Redesigning an antibody against a bacterial translational repressor

The target was the cytotoxic translational repressor of a toxin-antitoxin stability system from Bacteroidota.

Target sequence: MSFEVVITPVFKKLFKKLTKKYPSLKNELEVLIEKLSEEPDFGIPLGQNLYKIRISISSKNRGKSGGARVISFMLRREEEVYLVYIYDKSELDNLTKDEINSIIIELGLK

Starting antibody Fv, numbered sequentially along each chain: VH: QVQLVETGGGLVQPGGSLRLSCEASEILLENYFMTWVRQAPGKGLEWVSLITDTGDTFLSDSLKGRFTVSRDNSKNTMNLEMNSLRAGDTAVYYCARVDIDEPSGIDVWGQGTTVTVSS VL: AIQLTQSPSSLSASVGDRVTITCQATHDIGNALNWYQQKPGKAPKLLIYDASNLYTGVPSRFSGSGFGTTFTFTISSLQPEDIATYFCHQSYSLPYIFGPGTKVEIK

The predicted pose of the binder on its target:
């Protein structure tokens, strides 16, 4: 079964900014989209259909930064996975559950 | 210091049921992601289940339908209900705290409780 | 699912020796690889998280490195109390997968 991976407006804006800094992220996202279409619950569950996925940043993987993080929202009934947020771990601490939920509500996903 | 204590292990016949409990001191379990990990005699570690701070549960695919993980916030406990037990379920069962934000390791482990399924 | 292998499966070394253990993942897991020490009859203890970060209270002779699919755990100067089995663990996605372990013994 194949899920549709939907790039949300919030994600697209953040991803564009990050790929200017880290061009290698384009390839990493393509791999992730293919993975998510086959495994929509991939990553570490945060609860309430949210998942956190670590993405490598090849140009900076020599240190403590840990790469980028993607937040996905999986709707099993609709067979859809929404890419909701992306951030560079070295520049932003983890989002809280409340912050993620606010983004989900703003996107009209619940 | 933070401690996790498992109870409820014992000897049981195949097809039997057992309920494990994990009680925490000095933390509220509801604030953390918690996991069960088991280790068969002389073998490696095998992930069993996870419960999130919001109460969502996840189990290893091979254990779905037989095991259930739950949390009782009023008693500050996590529980593992095990049904239709088999010889392959013989193991030491550890409850443990998971920090999936950062760091991502399993940083607090209980002492384990032994489950033996013997025919 | 992601699989982990470890090498060697066991080793024997003298006090003061440098010990190196390798963990291989079947998938790119970034830095989401952790290392545990387990002594006989005891629960595992976290030593290294996210490939290279030393957990609180862990002696500085322990270190880790790696990214992607290949990870290395090092004891810079083996001590008698380091006799144990060492496991890697991927925390990239569920199901969590643990490596098969490496037994470390003193000659």
């Amino acid at each position: 079964m194949s899920f549709e991976v939907v790039i949300t407006p919030v994600f697209k804006k953040l991803f564009k900014k990050l790929t200017k800094k880290y061009p290698s992220l384009k390839n990493e996202l393509e791999v992730l989209i293919e993975k998510l279409s086959e495994e929509p619950d991939f990553g570490i569950p945060l609860g309430q259909n949210l998942y956190k996925i670590r993405i490598s940043i090849s140009s900076k993987n020599r240190g403590k930064s840990g790469g980028a993080r993607v937040i996905s929202f999986m709707l099993r009934r609709e067979e859809e996975v929404y890419l909701v947020y992306i951030y560079d771990k070295s520049e932003l601490d983890n989002l809280t559950k409340d912050e993620i939920n606010s983004i989900i509500i703003e996107l009209g996903l619940k | 210091q933070v401690q996790l204590v498992e109870t409820g292990g014992g000897l049981v016949q195949p097809g039997g049921s057992l309920r494990l409990s994990c009680e925490a001191s000095e933390i509220l379990l509801e604030n953390y992601f918690m996991t069960w990990v088991r280790q068969a005699p002389g073998k490696g570690l095998e992930w069993v289940s996870l419960i999130t701070d919001t109460g969502d549960t996840f189990l290893s695919d091979s254990l779905k339908g037989r095991f259930t993980v739950s949390r009782d916030n009023s008693k500050n406990t996590m529980n593992l209900e095990m049904n239709s037990l088999r010889a392959g379920d013989t193991a030491v069962y550890y409850c443990a705290r998971v920090d999936i934000d950062e760091p991502s390791g399993i940083d607090v482990w209980g002492q384990g409780t032994t489950v033996t399924v013997s025919s | 699912a992601i699989q982990l292998t470890q090498s060697p499966s066991s080793l024997s070394a003298s006090v003061g020796d440098r010990v190196t253990i390798t963990c291989q993942a079947t998938h790119d897991i970034g830095n989401a690889l952790n290392w545990y020490q387990q002594k006989p009859g005891k629960a595992p203890k976290l030593l290294i998280y996210d490939a290279s970060n030393l957990y609180t209270g862990v002696p500085s002779r322990f270190s880790g490195s790696g990214f992607g699919t290949t990870f290395t755990f090092t004891i810079s100067s083996l001590q008698p109390e380091d006799i144990a089995t060492y496991f890697c663990h991927q925390s990239y996605s569920l199901p969590y997968i643990f490596g098969p372990g490496t037994k470390v013994e003193i000659k």

All structures and binding effects here were computed, not measured.

We begin with light Asn31→Thr, which replaced a hydrogen-bond partner of target Arg54. It was a predicted loss for binding, so the starting antibody remained the current lead. The mutant could not be placed reliably on the target; perhaps threonine was too short to reach the arginine.

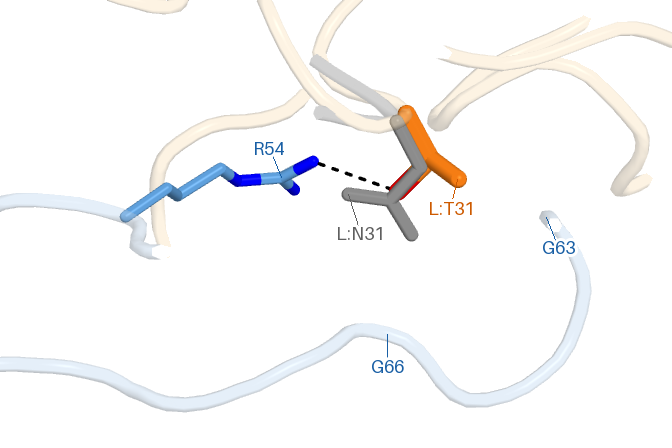
Light Asn31→Thr near target Arg54, with the old side chain gray, the new one orange and target residues blue. These views use one predicted model apiece and draw its polar contacts as dashes; the discussion ignores those that don't recur across predictions.

Next came heavy Thr54→Val with heavy Ile100→Ala. The threonine had grazed target Leu46 to Gln48 and Lys97, while the isoleucine rested on target Ile44 and hydrogen-bonded through its backbone to target Lys52. Predicted affinity stayed about the same, and neither mutation was kept. Valine settled against target Gly47 and Gln48, and heavy Pro103 took over at target Ile44, so gains and losses may have cancelled.

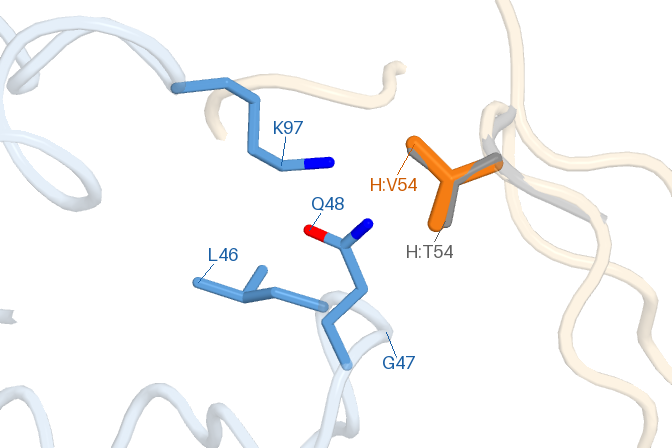
Heavy Thr54→Val near target Gly47 and Gln48.

Heavy Asp53→Met and heavy Ser104→Arg replaced, respectively, a salt bridge to target Lys97 and a hydrogen bond to target Arg54. With both in place, the antibody was expected to bind more loosely. No dependable pose emerged. Either removing an acid or adding a base could have been unwelcome beside these positive residues.

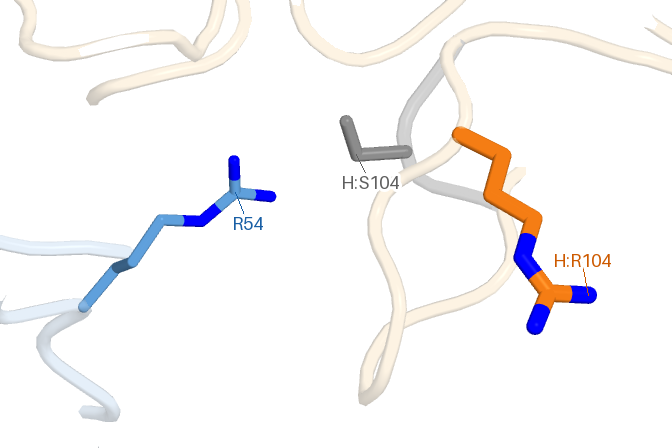
Heavy Ser104→Arg near target Arg54.

Heavy Asp53→Ser changed that same salt-bridging residue, this time with light Ala32→Asn, where alanine lay against target Arg54. Relative to the current lead, this made a far poorer predicted binder. Its placement was uncertain, leaving lost charge and crowding of the arginine as possible causes.

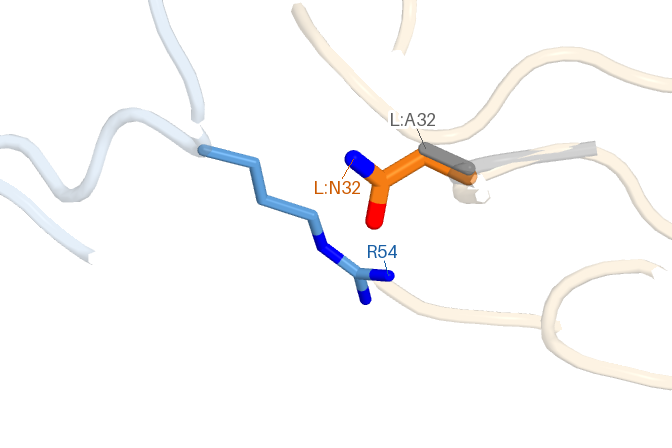
Light Ala32→Asn, laid onto the earlier pose, near target Arg54.

Another mutant combined light Asp28→Phe with light Tyr92→Pro. The aspartate had no lasting contact, whereas the tyrosine leaned on target Phe42. The pair was a large loss for computed binding. There was no trustworthy pose, though proline may have sacrificed aromatic packing or distorted CDR-L3.

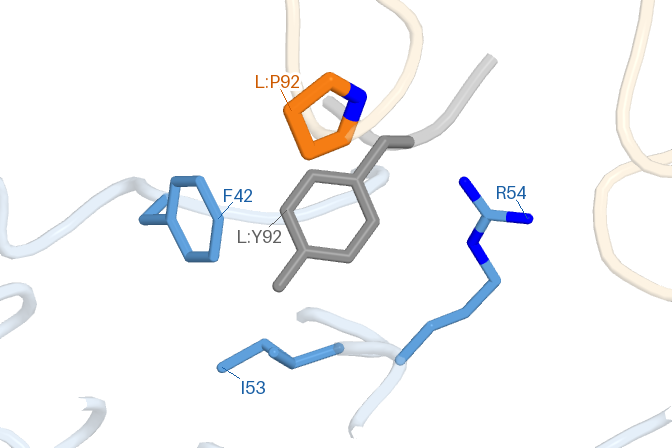
Light Tyr92→Pro near target Phe42, Ile53 and Arg54.

Heavy Ile100→Glu revisited the residue resting on target Ile44. Predicted affinity fell sharply, and the complex was poorly defined. Since alanine had been tolerated here within a pair, the likelier trouble was putting a charge against a hydrophobic patch.

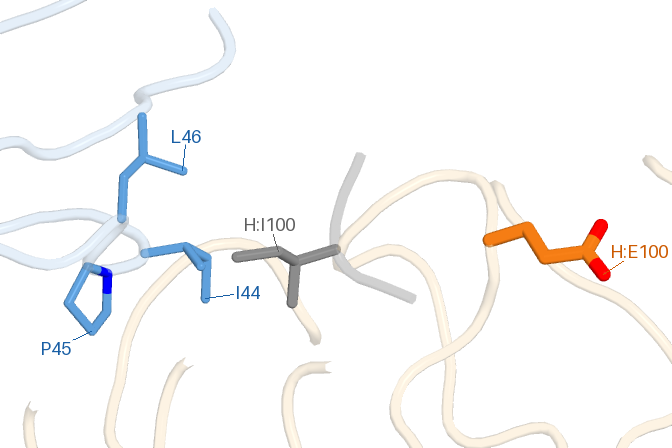
Heavy Ile100→Glu, laid onto the earlier pose, near target Ile44, Pro45 and Leu46.

In CDR-H1, heavy Leu28→Lys came with heavy Phe33→Pro. Only the phenylalanine had touched the target consistently, at Leu46. With these mutations, the antibody was predicted to bind far more tightly, and it became the current lead. Neither new residue held a contact, so the contacts do not explain the gain. A change in loop shape is one possibility.

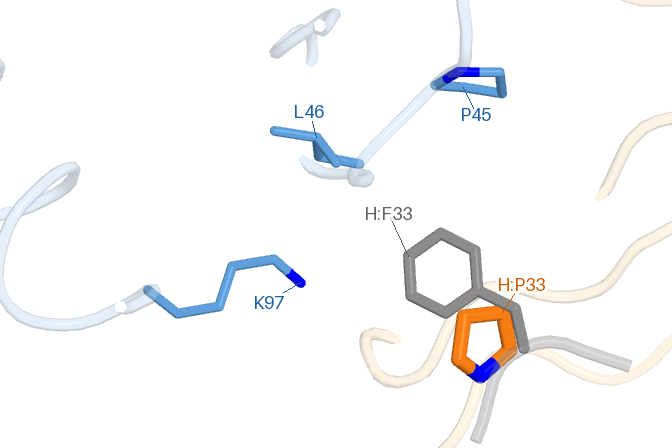
Heavy Phe33→Pro near target Pro45, Leu46 and Lys97.

On that background, light Asp50→Tyr removed a salt bridge to target Arg54. Against the current lead, it was modelled as a much poorer binder. No convincing pose was found, and the missing negative charge, perhaps compounded by the ring's bulk, was a plausible cause.

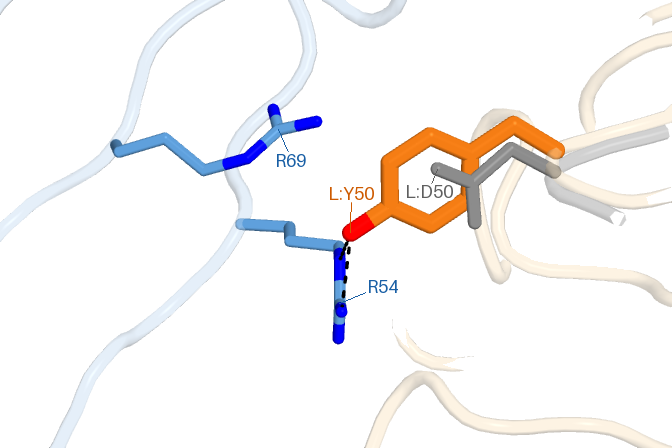
Light Asp50→Tyr near target Arg54 and Arg69.

Heavy Thr52→Ser was paired with heavy Asp101→Asn. The threonine had covered target Leu46 and Gly47, and the aspartate's backbone had hydrogen-bonded to target Asn94. Together they were a large predicted loss for binding. Serine only brushed its neighbours, while asparagine kept the backbone bond. The missing methyl group, the missing charge or both could have mattered.

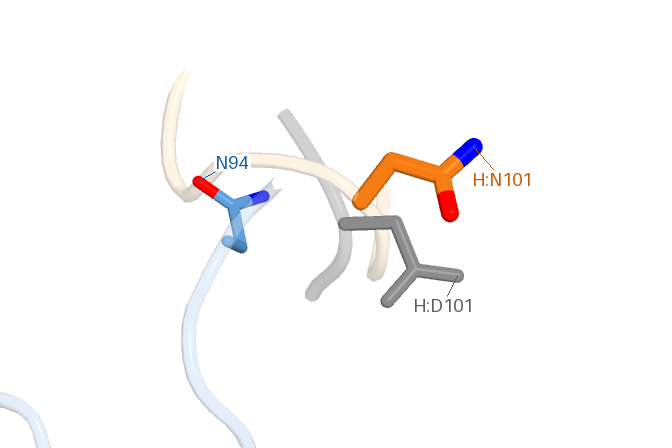
Heavy Asp101→Asn near target Asn94.

Light Ser93→Thr added a methyl group to a residue lying against target Gly43. Predicted affinity went up, and the mutation joined the current lead. Threonine also reached target Phe42 and hydrogen-bonded to the backbone of target Gly43. Its branch probably added packing while orienting the hydroxyl.

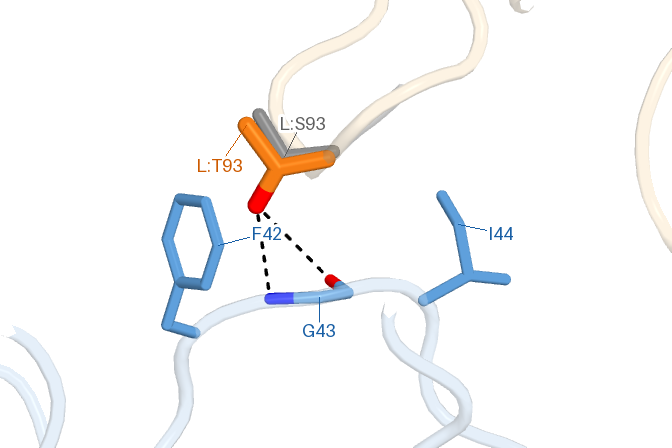
Light Ser93→Thr near target Phe42, Gly43 and Ile44.

Then came heavy Glu102→Tyr with light Ala32→Trp. In the current lead, the glutamate formed salt bridges with target Arg54, Arg69 and Lys89, and the alanine touched target Arg54. Carrying both mutations, the antibody was expected to bind much more loosely. Tyrosine met target Lys89 and tryptophan spread across target Arg54 and Ile55. Apparently neither this packing nor new salt bridges from heavy Asp101 made up for the glutamate, although tryptophan's bulk could also have hurt.

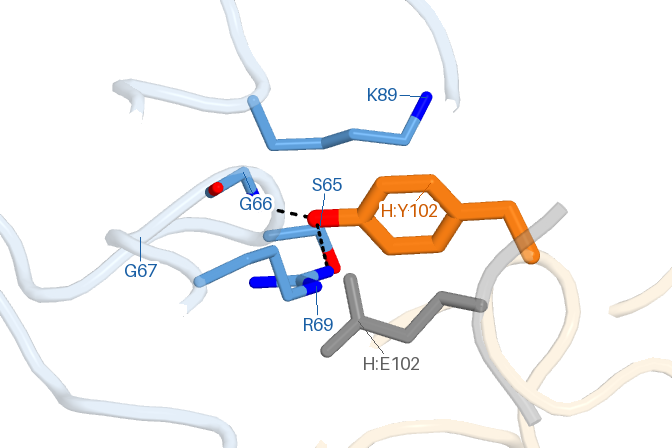
Heavy Glu102→Tyr near target Arg69 and Lys89, with the old binder laid onto the new pose.

Heavy Phe58→Tyr added a hydroxyl to the ring resting on target Pro45. This made a predicted binder roughly equivalent to the current lead, which was retained. The ring still met the proline, suggesting that the hydroxyl contributed little.

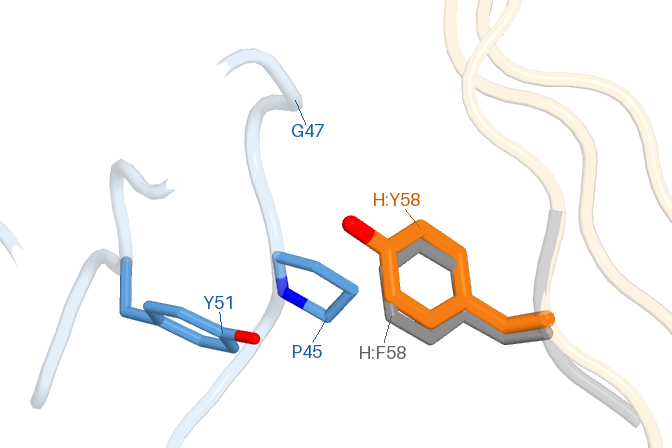
Heavy Phe58→Tyr near target Pro45, Gly47 and Tyr51.

Heavy Pro33→Tyr put an aromatic ring back where proline had no persistent contact. It was a large loss for modelled binding. Tyrosine hydrogen-bonded to the backbone of target Pro45, but heavy Thr52 and Thr54 lost their packing along target Leu46 to Gln48. A large ring here may displace CDR-H2, which would also fit the earlier gain when phenylalanine was replaced.

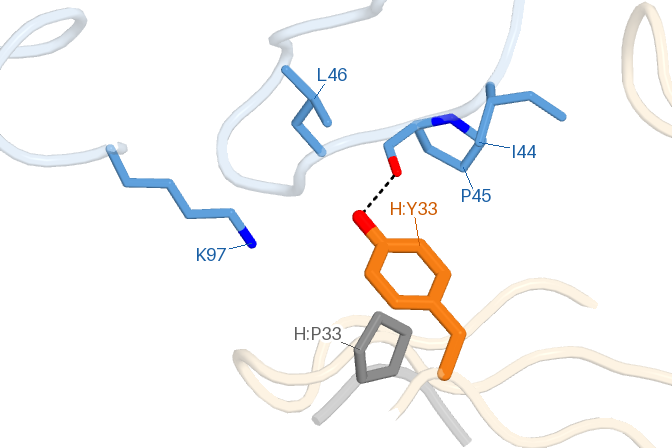
Heavy Pro33→Tyr near target Pro45 and Leu46.

Light Gly30→Ile arrived with light Tyr92→Leu. The glycine had skimmed target Ser56, and the tyrosine lay against target Phe42 and Arg54. Computed affinity rose, and both mutations entered the current lead. Isoleucine packed against target Arg54 and Ile55, while leucine kept the tyrosine's partners. The added nonpolar contact may have helped, but neither mutation was tested alone.

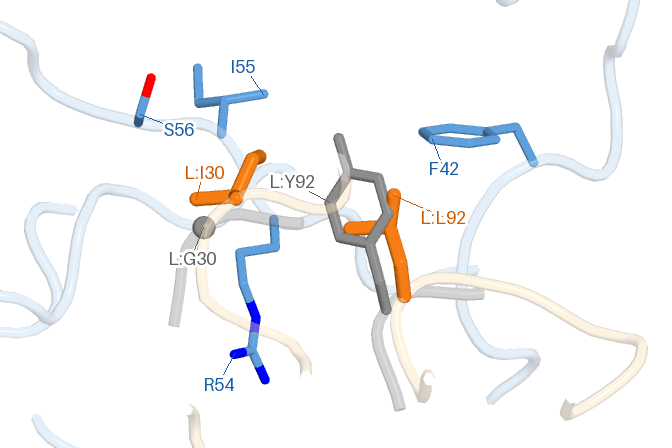
Light Gly30→Ile and Tyr92→Leu near target Phe42, Arg54, Ile55 and Ser56.

Heavy Asp56→Gln was combined with light Ile30→Tyr. The aspartate had touched target Gly47 and hydrogen-bonded to the backbone of target Gln48; the isoleucine had covered target Arg54 and Ile55. Once mutated, the antibody was predicted to bind far more loosely. Glutamine added hydrogen bonds to target Asn49, tyrosine traded target Ile55 for Ser56, and heavy Glu102 lost its salt bridge to target Arg54. Weaker charge pairing or altered packing may have outweighed the new bonds.

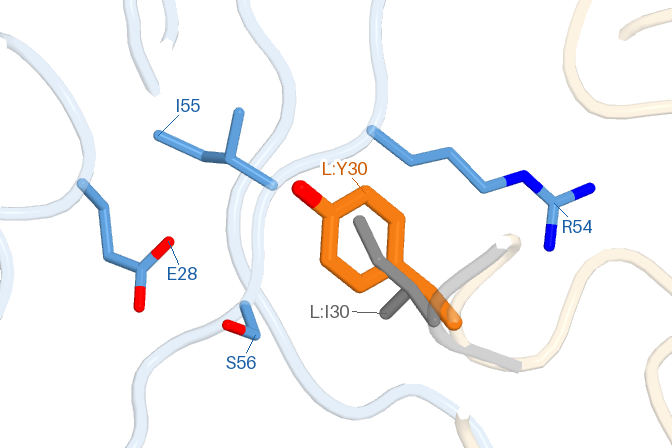
Light Ile30→Tyr near target Arg54, Ile55 and Ser56.

Light Asp50→Gln put a neutral amide in place of the acid paired with target Arg54. Compared with the current lead, it made a poorer predicted binder. Glutamine only grazed target Arg54, Ser65, Gly66 and Arg69. Taken with the tyrosine mutant here, this suggested that the charge itself mattered.

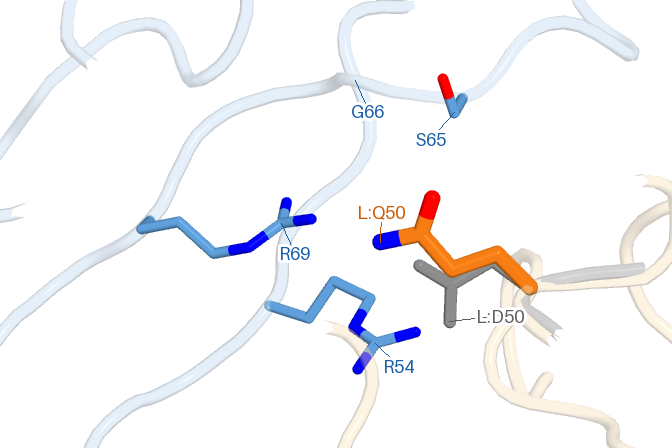
Light Asp50→Gln near target Arg54 and Arg69.

The best design overall carried heavy Leu28→Lys and Phe33→Pro with light Gly30→Ile, Tyr92→Leu and Ser93→Thr. It had a confidently modelled interface and was predicted to bind far better than the starting antibody.

Final sequence: VH: QVQLVETGGGLVQPGGSLRLSCEASEIKLENYPMTWVRQAPGKGLEWVSLITDTGDTFLSDSLKGRFTVSRDNSKNTMNLEMNSLRAGDTAVYYCARVDIDEPSGIDVWGQGTTVTVSS VL: AIQLTQSPSSLSASVGDRVTITCQATHDIINALNWYQQKPGKAPKLLIYDASNLYTGVPSRFSGSGFGTTFTFTISSLQPEDIATYFCHQSLTLPYIFGPGTKVEIK

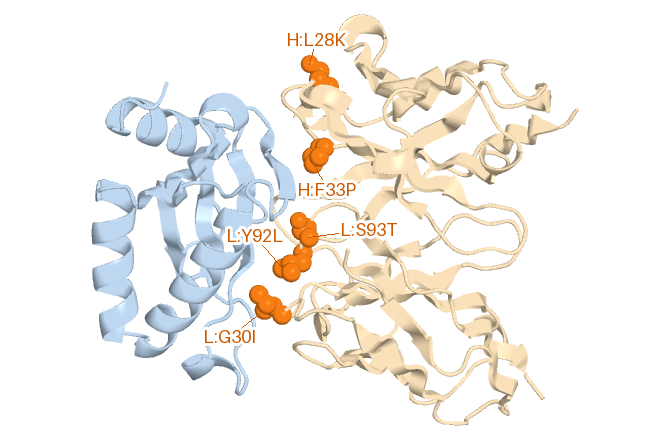
The final complex, with the target pale blue, the binder pale orange and side chains that differ from the start as orange spheres.

So what did this target want? The predictions favored acids facing its basic residues: light Asp50 at target Arg54, heavy Glu102 among target Arg54, Arg69 and Lys89, and heavy Asp53 at target Lys97. The evidence was cleanest for light Asp50, the only one mutated alone. Around target Arg54, they also favored small hydrogen-bonding side chains, light Asn31 and heavy Ser104, beside a compact light Ala32.

Along target Phe42 to Gln48, they favored close packing from light Leu92, Thr93 and Leu94, heavy Thr52 and Thr54, and an aromatic ring at heavy position 58, with light Thr93 and heavy Asp56 hydrogen-bonding to the target's backbone. Light Ile30 supplied a branched nonpolar contact at target Ile55.

They argued against neutralizing the interface acids, placing an acid at heavy position 100, or putting large rings at heavy position 33 and, less certainly, light positions 30 and 32. New contacts tended to improve predicted binding only when the existing salt bridges and most of the packing survived.